# Reshaping a minibinder against a Ruminococcus DUF3781 protein

The starting design is an 86-residue minibinder that rests a β-sheet against its target, a DUF3781 domain-containing protein from Ruminococcus. Every binding outcome here is a judgment drawn from computed structures, and nothing has been measured.

Target sequence, possibly one domain of the protein: MKDNIELLKHIDELHTTDMGELRIARNTGCAPANAVEFCREIITDCDAVITRRGKNFYALCGGIEITVNASSFTIITAHKHRENIDN

Starting binder sequence: QYKNAKSIILYYKGESRKLSKEEFKEAISILGKILKNWKDAVIEFDGNTFVFDFNPEKKILEIEAFGVKSLDELFEEFKKLVKSLQ

Backbone model:
Amino acid sequence: MKDNIELLKHIDELHTTDMGELRIARNTGCAPANAVEFCREIITDCDAVITRRGKNFYALCGGIEITVNASSFTIITAHKHRENIDN
Amino acid sequence: QYKNAKSIILYYKGESRKLSKEEFKEAISILGKILKNWKDAVIEFDGNTFVFDFNPEKKILEIEAFGVKSLDELFEEFKKLVKSLQ
Repeated sequence: MKDNIELLKHIDELHTTDMGELRIARNTGCAPANAVEFCREIITDCDAVITRRGKNFYALCGGIEITVNASSFTIITAHKHRENIDN
Repeated sequence: QYKNAKSIILYYKGESRKLSKEEFKEAISILGKILKNWKDAVIEFDGNTFVFDFNPEKKILEIEAFGVKSLDELFEEFKKLVKSLQ
């Protein structure tokens, strides 16, 4: 029911792949070494909206959407997100 | 633009597989049509999560998948995904 509670229970388990570090850095502008902490800070932001869709959690905050695998807590990627494309 | 890719490489846990010339031509034609309207680099398919990332310096479309158990399974699931998008 509360997807944010479920993801936050496992916040210390977050990790990513070598390619995930590079992908997150290129997409968001953070340093690759900071990729996991960058995402953790966004996910734990009080304004973050966290939903579960299929096999993943999707955390949206500040125009950035972070995808986390719900089984392994692997950060798959982070993207800049356009929230209001009506046309 | 993803259409500018010269190769596709699949990655799984430190292993990689570059698509053959024929595999690449088939896949990039189909993916190029879909990715131009694509807002997110993530597709869930057949219980797996595919992430697509274009490396403009190397002109490589880099692909990982989560949920598969091997590079061979990734490749087979990727072929299924490509066919499903056709």

One side of the binder's sheet meets a target helix. Binder Tyr11, Glu62 and Glu64 lie against target Met19, and Glu64 also hydrogen-bonds to Thr17 and forms a salt bridge with Arg23. Binder Asp53 leans on Arg23 and pairs with Arg26.

The rest meets the target's strands and loops. Binder Val51 touches target Arg23, Ile76 and Thr77, while Phe66 covers Thr17, Thr74 and Ile76. Binder Thr49 touches Ile76 and hydrogen-bonds to Asn56. Binder Glu44 rests on target Gly54 and hydrogen-bonds to Asn56, Tyr58 and the backbone of Lys55.

Each trial makes substitutions in the running best, initially this design, and is compared with it.

## Trial 1: Asp40→Tyr/Glu44→Asp

Asp40→Tyr/Glu44→Asp leaves predicted binding about the same. Loop position 40 had no steady contact, but tyrosine reaches target Arg23 and hydrogen-bonds to Thr77. On strand 3, Asp44 is one methylene shorter than glutamate and only grazes target Asn56 and Tyr58, giving up the hydrogen bonds. The pose shifts, and gains and losses may cancel. The starting design remains the running best.

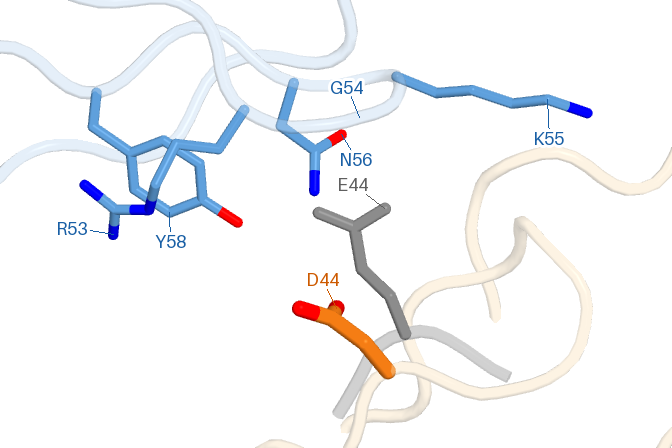
Glu44→Asp beside target Lys55, Asn56 and Tyr58, with the old side chain in gray, the new one in orange and target residues in blue. Dashes in these pictures mark polar contacts in a single prediction; the discussion ignores those that don't recur across predictions.

## Trial 2: Gly47→Asp/Glu62→Gln

With Gly47→Asp/Glu62→Gln, there is again no appreciable predicted change. Loop residue Gly47 hardly reached target Lys55, whereas aspartate forms a salt bridge with it. On strand 5, Gln62 lies against target Met19 as the similarly shaped glutamate did. The pose moves, bringing binder Asp40 to target Arg23, Asn27 and Thr77. These extra contacts bring no net benefit, and the pair is not kept.

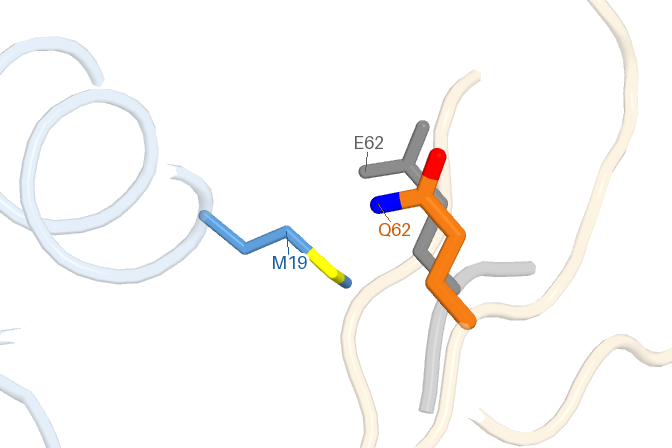
Glu62→Gln next to target Met19.

## Trial 3: Asp53→Gln/Pro56→Glu/Glu64→Val

The combination Asp53→Gln/Pro56→Glu/Glu64→Val causes a large predicted loss. The binder can no longer be placed reliably, so only the old contacts offer clues. Loop residue Pro56 had no steady partner, but Asp53 on strand 4 and Glu64 on strand 5 paired with target Arg26 and Arg23, respectively. Neutralizing both plausibly removes an electrostatic anchor, and valine also cannot supply the side-chain hydrogen bond to target Thr17. The variant is discarded.

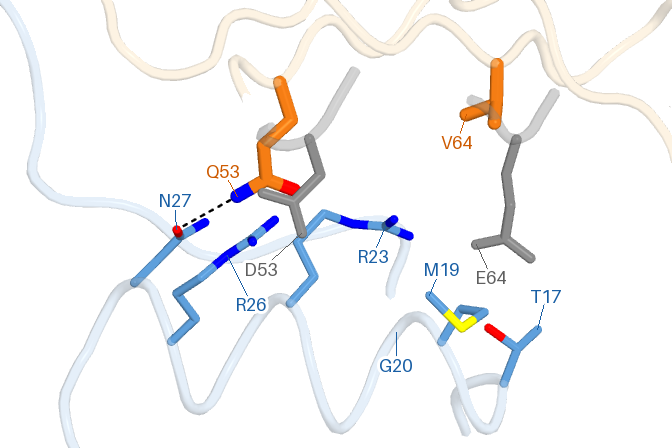
Asp53→Gln and Glu64→Val with target Thr17, Met19, Arg23 and Arg26.

## Trial 4: Glu44→Pro/Thr49→Val/Glu64→Asp

The Glu44→Pro/Thr49→Val/Glu64→Asp variant is predicted to bind far worse and is set aside. Its position on the target is uncertain. Proline lacks the backbone NH used in strand pairing and may distort strand 3. Val49, on strand 4, resembles threonine but lacks the hydroxyl for bonding to target Asn56. Asp64 keeps its charge yet may be too short to span target Thr17 and Arg23. Any of these could contribute.

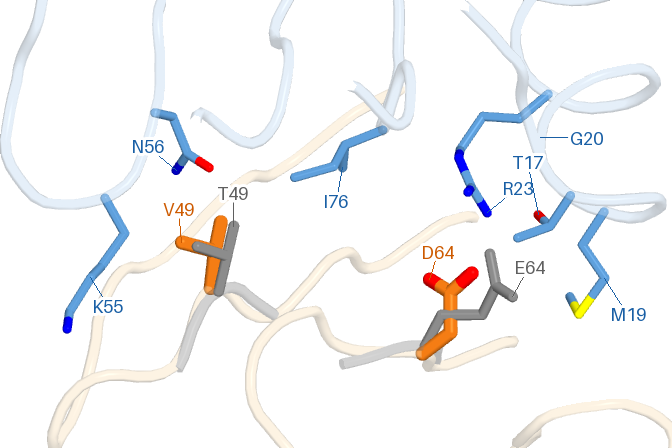
Glu64→Asp and Thr49→Val near target Thr17, Arg23, Asn56 and Ile76, with the variant laid onto the earlier design's pose.

## Trial 5: Glu44→Leu/Asp53→Phe/Phe66→Tyr

Glu44→Leu/Asp53→Phe/Phe66→Tyr underperforms badly in silico. No dependable binding arrangement emerges. Hydrophobic side chains replace the carboxylates that faced target Asn56, Tyr58 and Arg26, while the strand 5 ring that covered target Thr17, Thr74 and Ile76 gains a hydroxyl. The loss of polar pairing is a reasonable suspect, though the effects cannot be separated. None of these substitutions is kept.

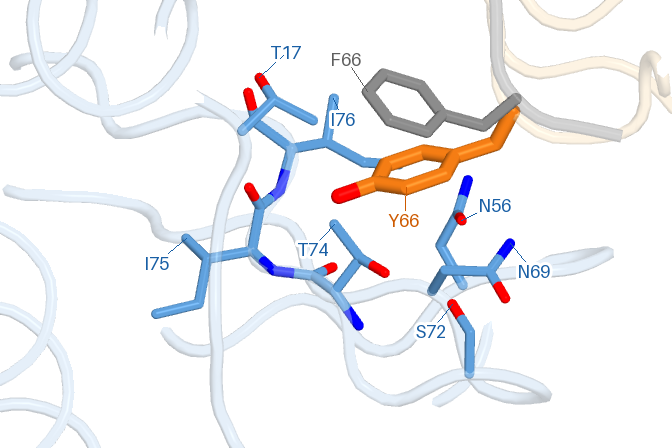
Phe66→Tyr near target Thr17, Asn69, Thr74 and Ile76, with the variant superimposed on the earlier design's pose.

## Trial 6: Lys39→Ile/Glu44→Phe

Lys39→Ile/Glu44→Phe gives a predicted loss. Loop position 39 makes no lasting contact as either residue. Phe44 gives up glutamate's hydrogen bonds to target Lys55, Asn56 and Tyr58 and finds no steady packing in return. A large nonpolar ring seems poorly suited to this polar patch, although Ile39 may share responsibility. The running best is unchanged.

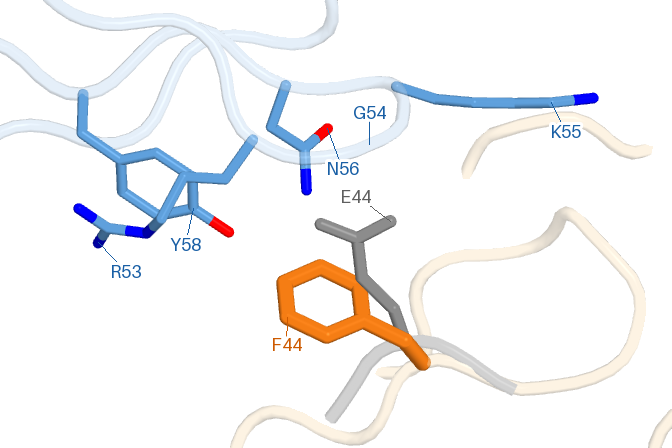
Glu44→Phe beside target Lys55, Asn56 and Tyr58.

## Trial 7: Asp40→Ser/Val42→Thr

The Asp40→Ser/Val42→Thr variant is predicted to bind better and becomes the running best. Ser40 only brushes target Arg23, Arg26 and Asn27, where aspartate had no steady contact. On strand 3, Val42 skimmed target Tyr58, Thr67 and Thr77, and threonine skims just Thr77.

The clearer changes lie elsewhere as the pose shifts. Binder Asp53 adds a salt bridge to target Arg23, and Glu64 settles against Thr17. Meanwhile, binder Glu44 loses its bond to the target Lys55 backbone, and Val51 leaves Ile76. The small polar residues may help indirectly, by allowing better charge pairing with the target helix.

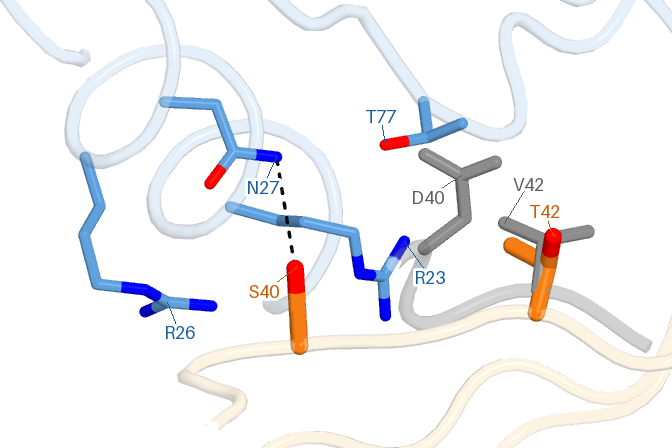
Asp40→Ser and Val42→Thr near target Arg23, Arg26, Asn27 and Thr77, with the old binder laid onto the new pose.

## Trial 8: Pro56→Lys/Leu74→Phe

A predicted gain follows from Pro56→Lys/Leu74→Phe, and both substitutions are carried forward. Binder position 56 lies in a loop and position 74 in helix 2, and neither holds a contact with the target before or after. The contacts therefore do not explain the result. A change in the binder's own loop geometry or internal packing is possible.

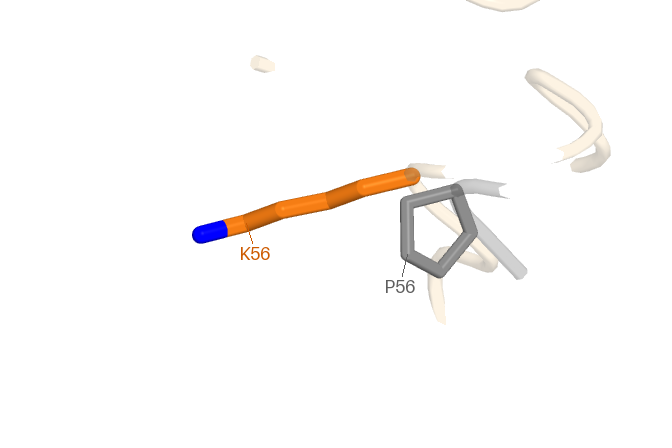
Pro56→Lys, with no target residue close enough to be drawn.

## Trial 9: Ser40→Gly/Val51→Tyr/Asp53→Glu

Predicted binding falls sharply with Ser40→Gly/Val51→Tyr/Asp53→Glu. In the running best, Ser40 now touches target His79, a contact that glycine loses. On strand 4, Val51 lies against target Arg23 and, once again, Ile76, and tyrosine extends this to Thr77. Glu53 retains the salt bridges to target Arg23 and Arg26 but no longer packs against Arg23. Binder Phe66 also moves from target Thr17 toward Asn69.

Larger side chains in the middle of the sheet may disturb its fit even with the charges still paired. The variant is dropped.

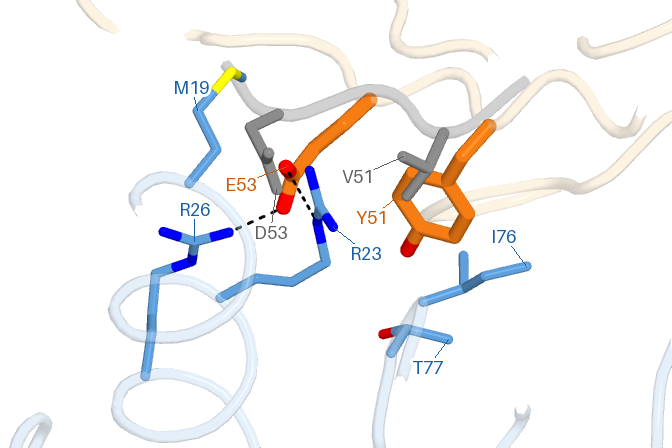
Asp53→Glu and Val51→Tyr with target Arg23, Arg26, Ile76 and Thr77.

## Trial 10: Glu62→Asp/Glu64→Gln

Glu62→Asp/Glu64→Gln underperforms the running best in silico and is not adopted. The shorter Asp62 scarcely reaches target Met19. Gln64 still touches Met19 and hydrogen-bonds to target Thr17, but it no longer packs on Thr17, and a neutral hydrogen bond replaces the salt bridge to Arg23. Binder Glu44 also loses its bond to target Asn56. Both reach and charge may matter along strand 5.

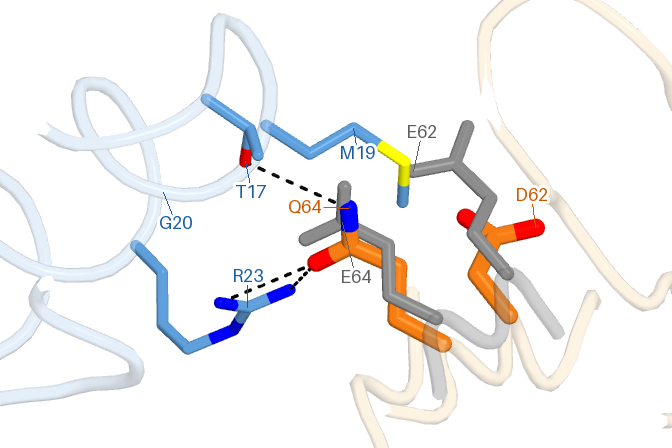
Glu64→Gln and Glu62→Asp facing target Thr17, Met19 and Arg23.

## Trial 11: Val51→Ala/Ile60→Val/Lys69→Ser

With Val51→Ala/Ile60→Val/Lys69→Ser, the design outperforms the running best in silico and takes its place. Ala51 keeps valine's contact with target Arg23 but lets go of Ile76, and binder Thr42 now rests against target Thr77. Position 60, on strand 5, and position 69, in a loop, have no steady contact in either design.

A smaller residue at 51 may let the sheet seat more comfortably, consistent with the predicted loss when tyrosine was present. The accompanying substitutions prevent crediting alanine alone.

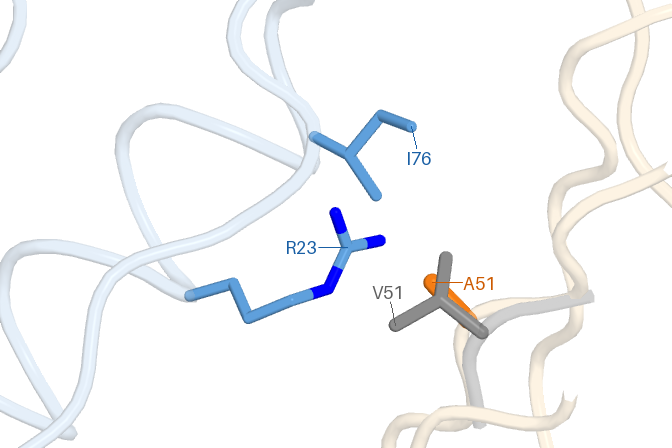
Val51→Ala beside target Arg23 and Ile76.

## Trial 12: Glu44→Asp/Glu62→Arg

The pair Glu44→Asp/Glu62→Arg produces a predicted loss and is rejected. Asp44 again falls short of hydrogen-bonding to target Asn56 and Tyr58. Arg62 lies against target Met19, which Glu62 by now only grazes. Elsewhere, binder Thr42, Ala51 and Phe66 lose touch with target Thr77, Arg23 and Thr17, respectively.

Because Asp44 was tolerated in trial 1, suspicion falls partly on Arg62, which brings positive charge toward an arginine-bearing helix. The surrounding sequence differs between the trials, however.

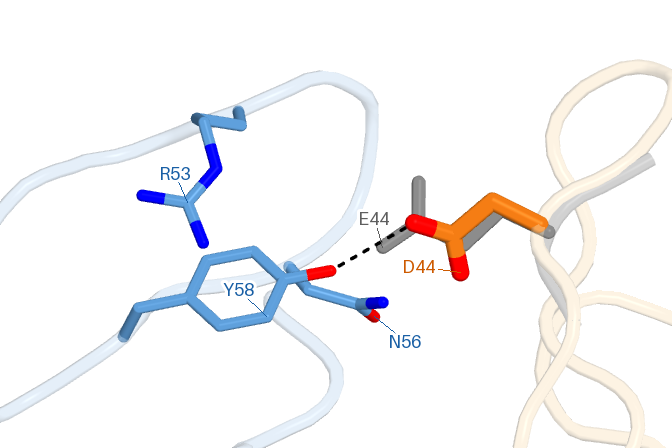
Glu44→Asp near target Arg53, Asn56 and Tyr58.

## Trial 13: Tyr11→Phe/Gly47→Tyr/Glu62→Ile

Tyr11→Phe/Gly47→Tyr/Glu62→Ile is predicted to bind much worse. Without its hydroxyl, the ring at position 11 on strand 1 loses steady contact with target Met19, although Ile62 gains contact there. Tyr47 barely reaches target Lys55, much like glycine. These modest changes do not fully explain so large a drop, and a bulky residue may also strain the loop at 47. The running best stands.

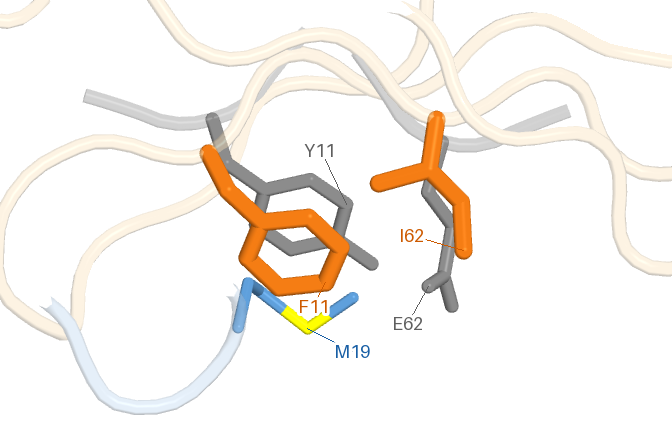
Glu62→Ile and Tyr11→Phe around target Met19.

## Trial 14: Glu44→Leu/Asp53→Val

A large predicted loss accompanies Glu44→Leu/Asp53→Val, which is not retained. The complex has no trustworthy pose. Leucine cannot reproduce Glu44's hydrogen bonds to target Asn56 and Tyr58, and valine cannot reproduce Asp53's salt bridges to target Arg23 and Arg26. As in trial 5, removing both polar attachments probably leaves too little to orient the sheet.

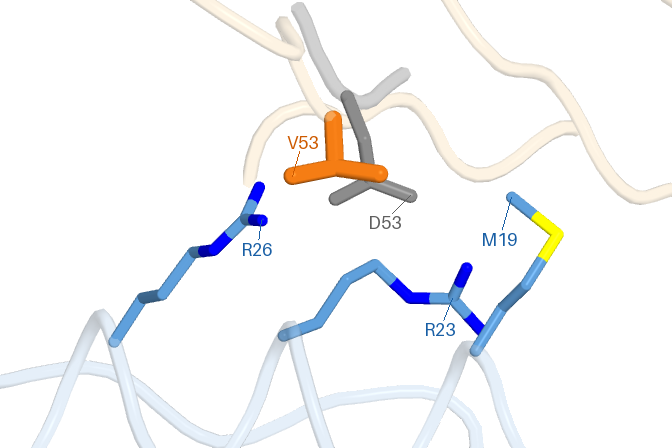
Asp53→Val near target Met19, Arg23 and Arg26.

## Trial 15: Asp53→Tyr/Phe66→Tyr

The Asp53→Tyr/Phe66→Tyr variant falls far behind in silico and is discarded. Tyr53 spreads across target Leu22, Arg23 and Arg26, but the salt bridges are gone. Tyr66 stays on target Thr74 and Ile76 while exchanging Thr17 for Asn69. Aromatic packing appears to be a poor replacement for a compact carboxylate between the arginines, though the altered ring at 66 may also carry a cost.

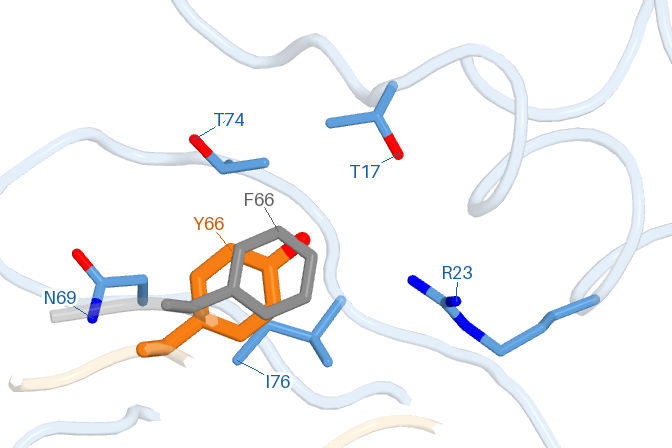
Phe66→Tyr among target Thr17, Asn69, Thr74 and Ile76.

## Trial 16: Lys39→Glu/Glu44→Ala

Lys39→Glu/Glu44→Ala is predicted to bind about as well as the running best, which stays in place. Ala44 abandons the hydrogen bonds to target Asn56 and Tyr58. Glu39, unlike lysine, comes to rest against target Arg26, and binder Trp38 picks up target Asn87. Either these contacts compensate, or Glu44's hydrogen bonds contribute less than their appearance suggests.

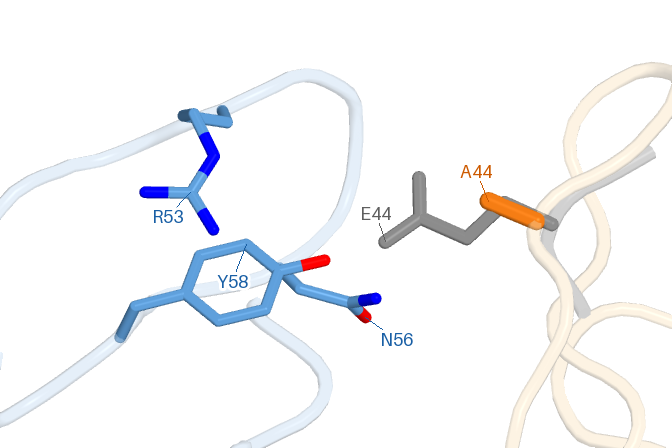
Glu44→Ala beside target Arg53, Asn56 and Tyr58.

## Trial 17: Gly47→Trp/Ile63→Met

Gly47→Trp/Ile63→Met results in a large predicted loss and is not carried forward. Trp47 lies against target Lys55, which glycine hardly reached. On strand 5, Met63 brushes target Met19, where isoleucine had no steady contact. Binder Glu44 loses its bond to target Asn56, and Phe66 leaves Thr17.

Both aromatics tried at 47 accompany large predicted losses, whereas aspartate was tolerated, suggesting a problem with bulk. Met63 could also disturb the binder's own packing.

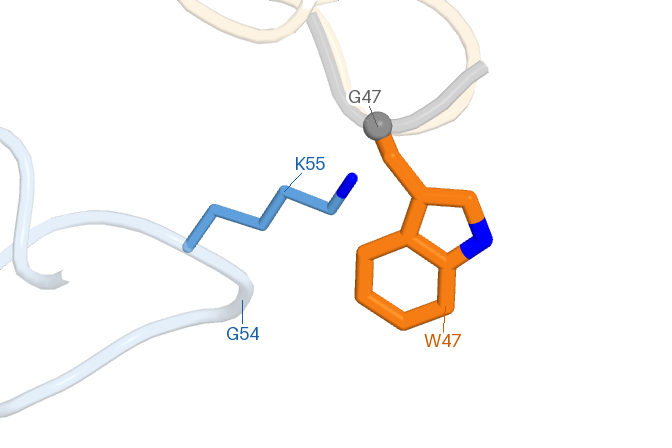
Gly47→Trp next to target Gly54 and Lys55.

## The overall best design

The design from trial 11 is the overall best. It carries Asp40→Ser/Val42→Thr/Val51→Ala/Pro56→Lys/Ile60→Val/Lys69→Ser/Leu74→Phe and is predicted to bind far better than the starting design, with a confidently modelled interface.

Final binder sequence: QYKNAKSIILYYKGESRKLSKEEFKEAISILGKILKNWKSATIEFDGNTFAFDFNKEKKVLEIEAFGVSSLDEFFEEFKKLVKSLQ

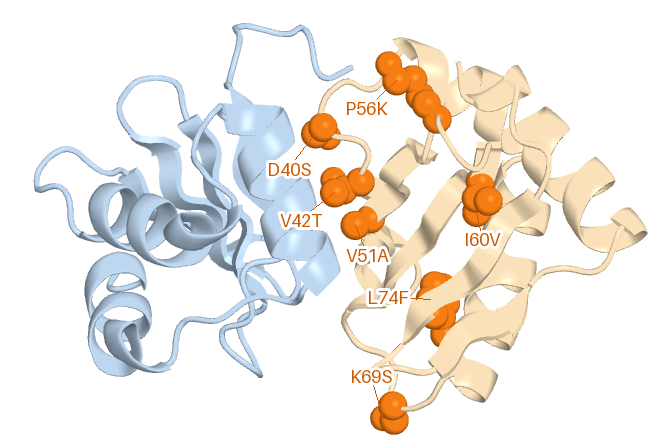
The whole final complex, with the target in pale blue, the binder in pale orange and side chains that differ from the start as orange spheres.

## What this target wants from a binder

The predictions favor acidic side chains facing the target helix. Binder Asp53 pairs with target Arg23 and Arg26, while Glu64 pairs with Arg23, hydrogen-bonds to Thr17 and lies against Met19. Every variant altering either residue is predicted to bind worse, even when the charge is preserved. Length therefore seems to matter too, although neither position was changed alone.

Around these anchors, the favored design has the ring of Tyr11 on target Met19, that of Phe66 on target Thr17, Thr74 and Ile76, and the small polar Thr49 bonding to target Asn56 while touching Ile76. Small residues appear to suit binder positions 40, 42 and 51, with Thr42 on target Thr77 and Ala51 on target Arg23. Binder Glu44 complements target Asn56 and Tyr58, but aspartate and alanine are each tolerated in one combination.

The predictions argue against aromatics at binder positions 47, 51 and 53, against large hydrophobic residues or proline at 44 and, more tentatively, against positive charge at 62. They favor a close-fitting sheet with its carboxylates paired to the target's arginines over one that adds contacts through bulk.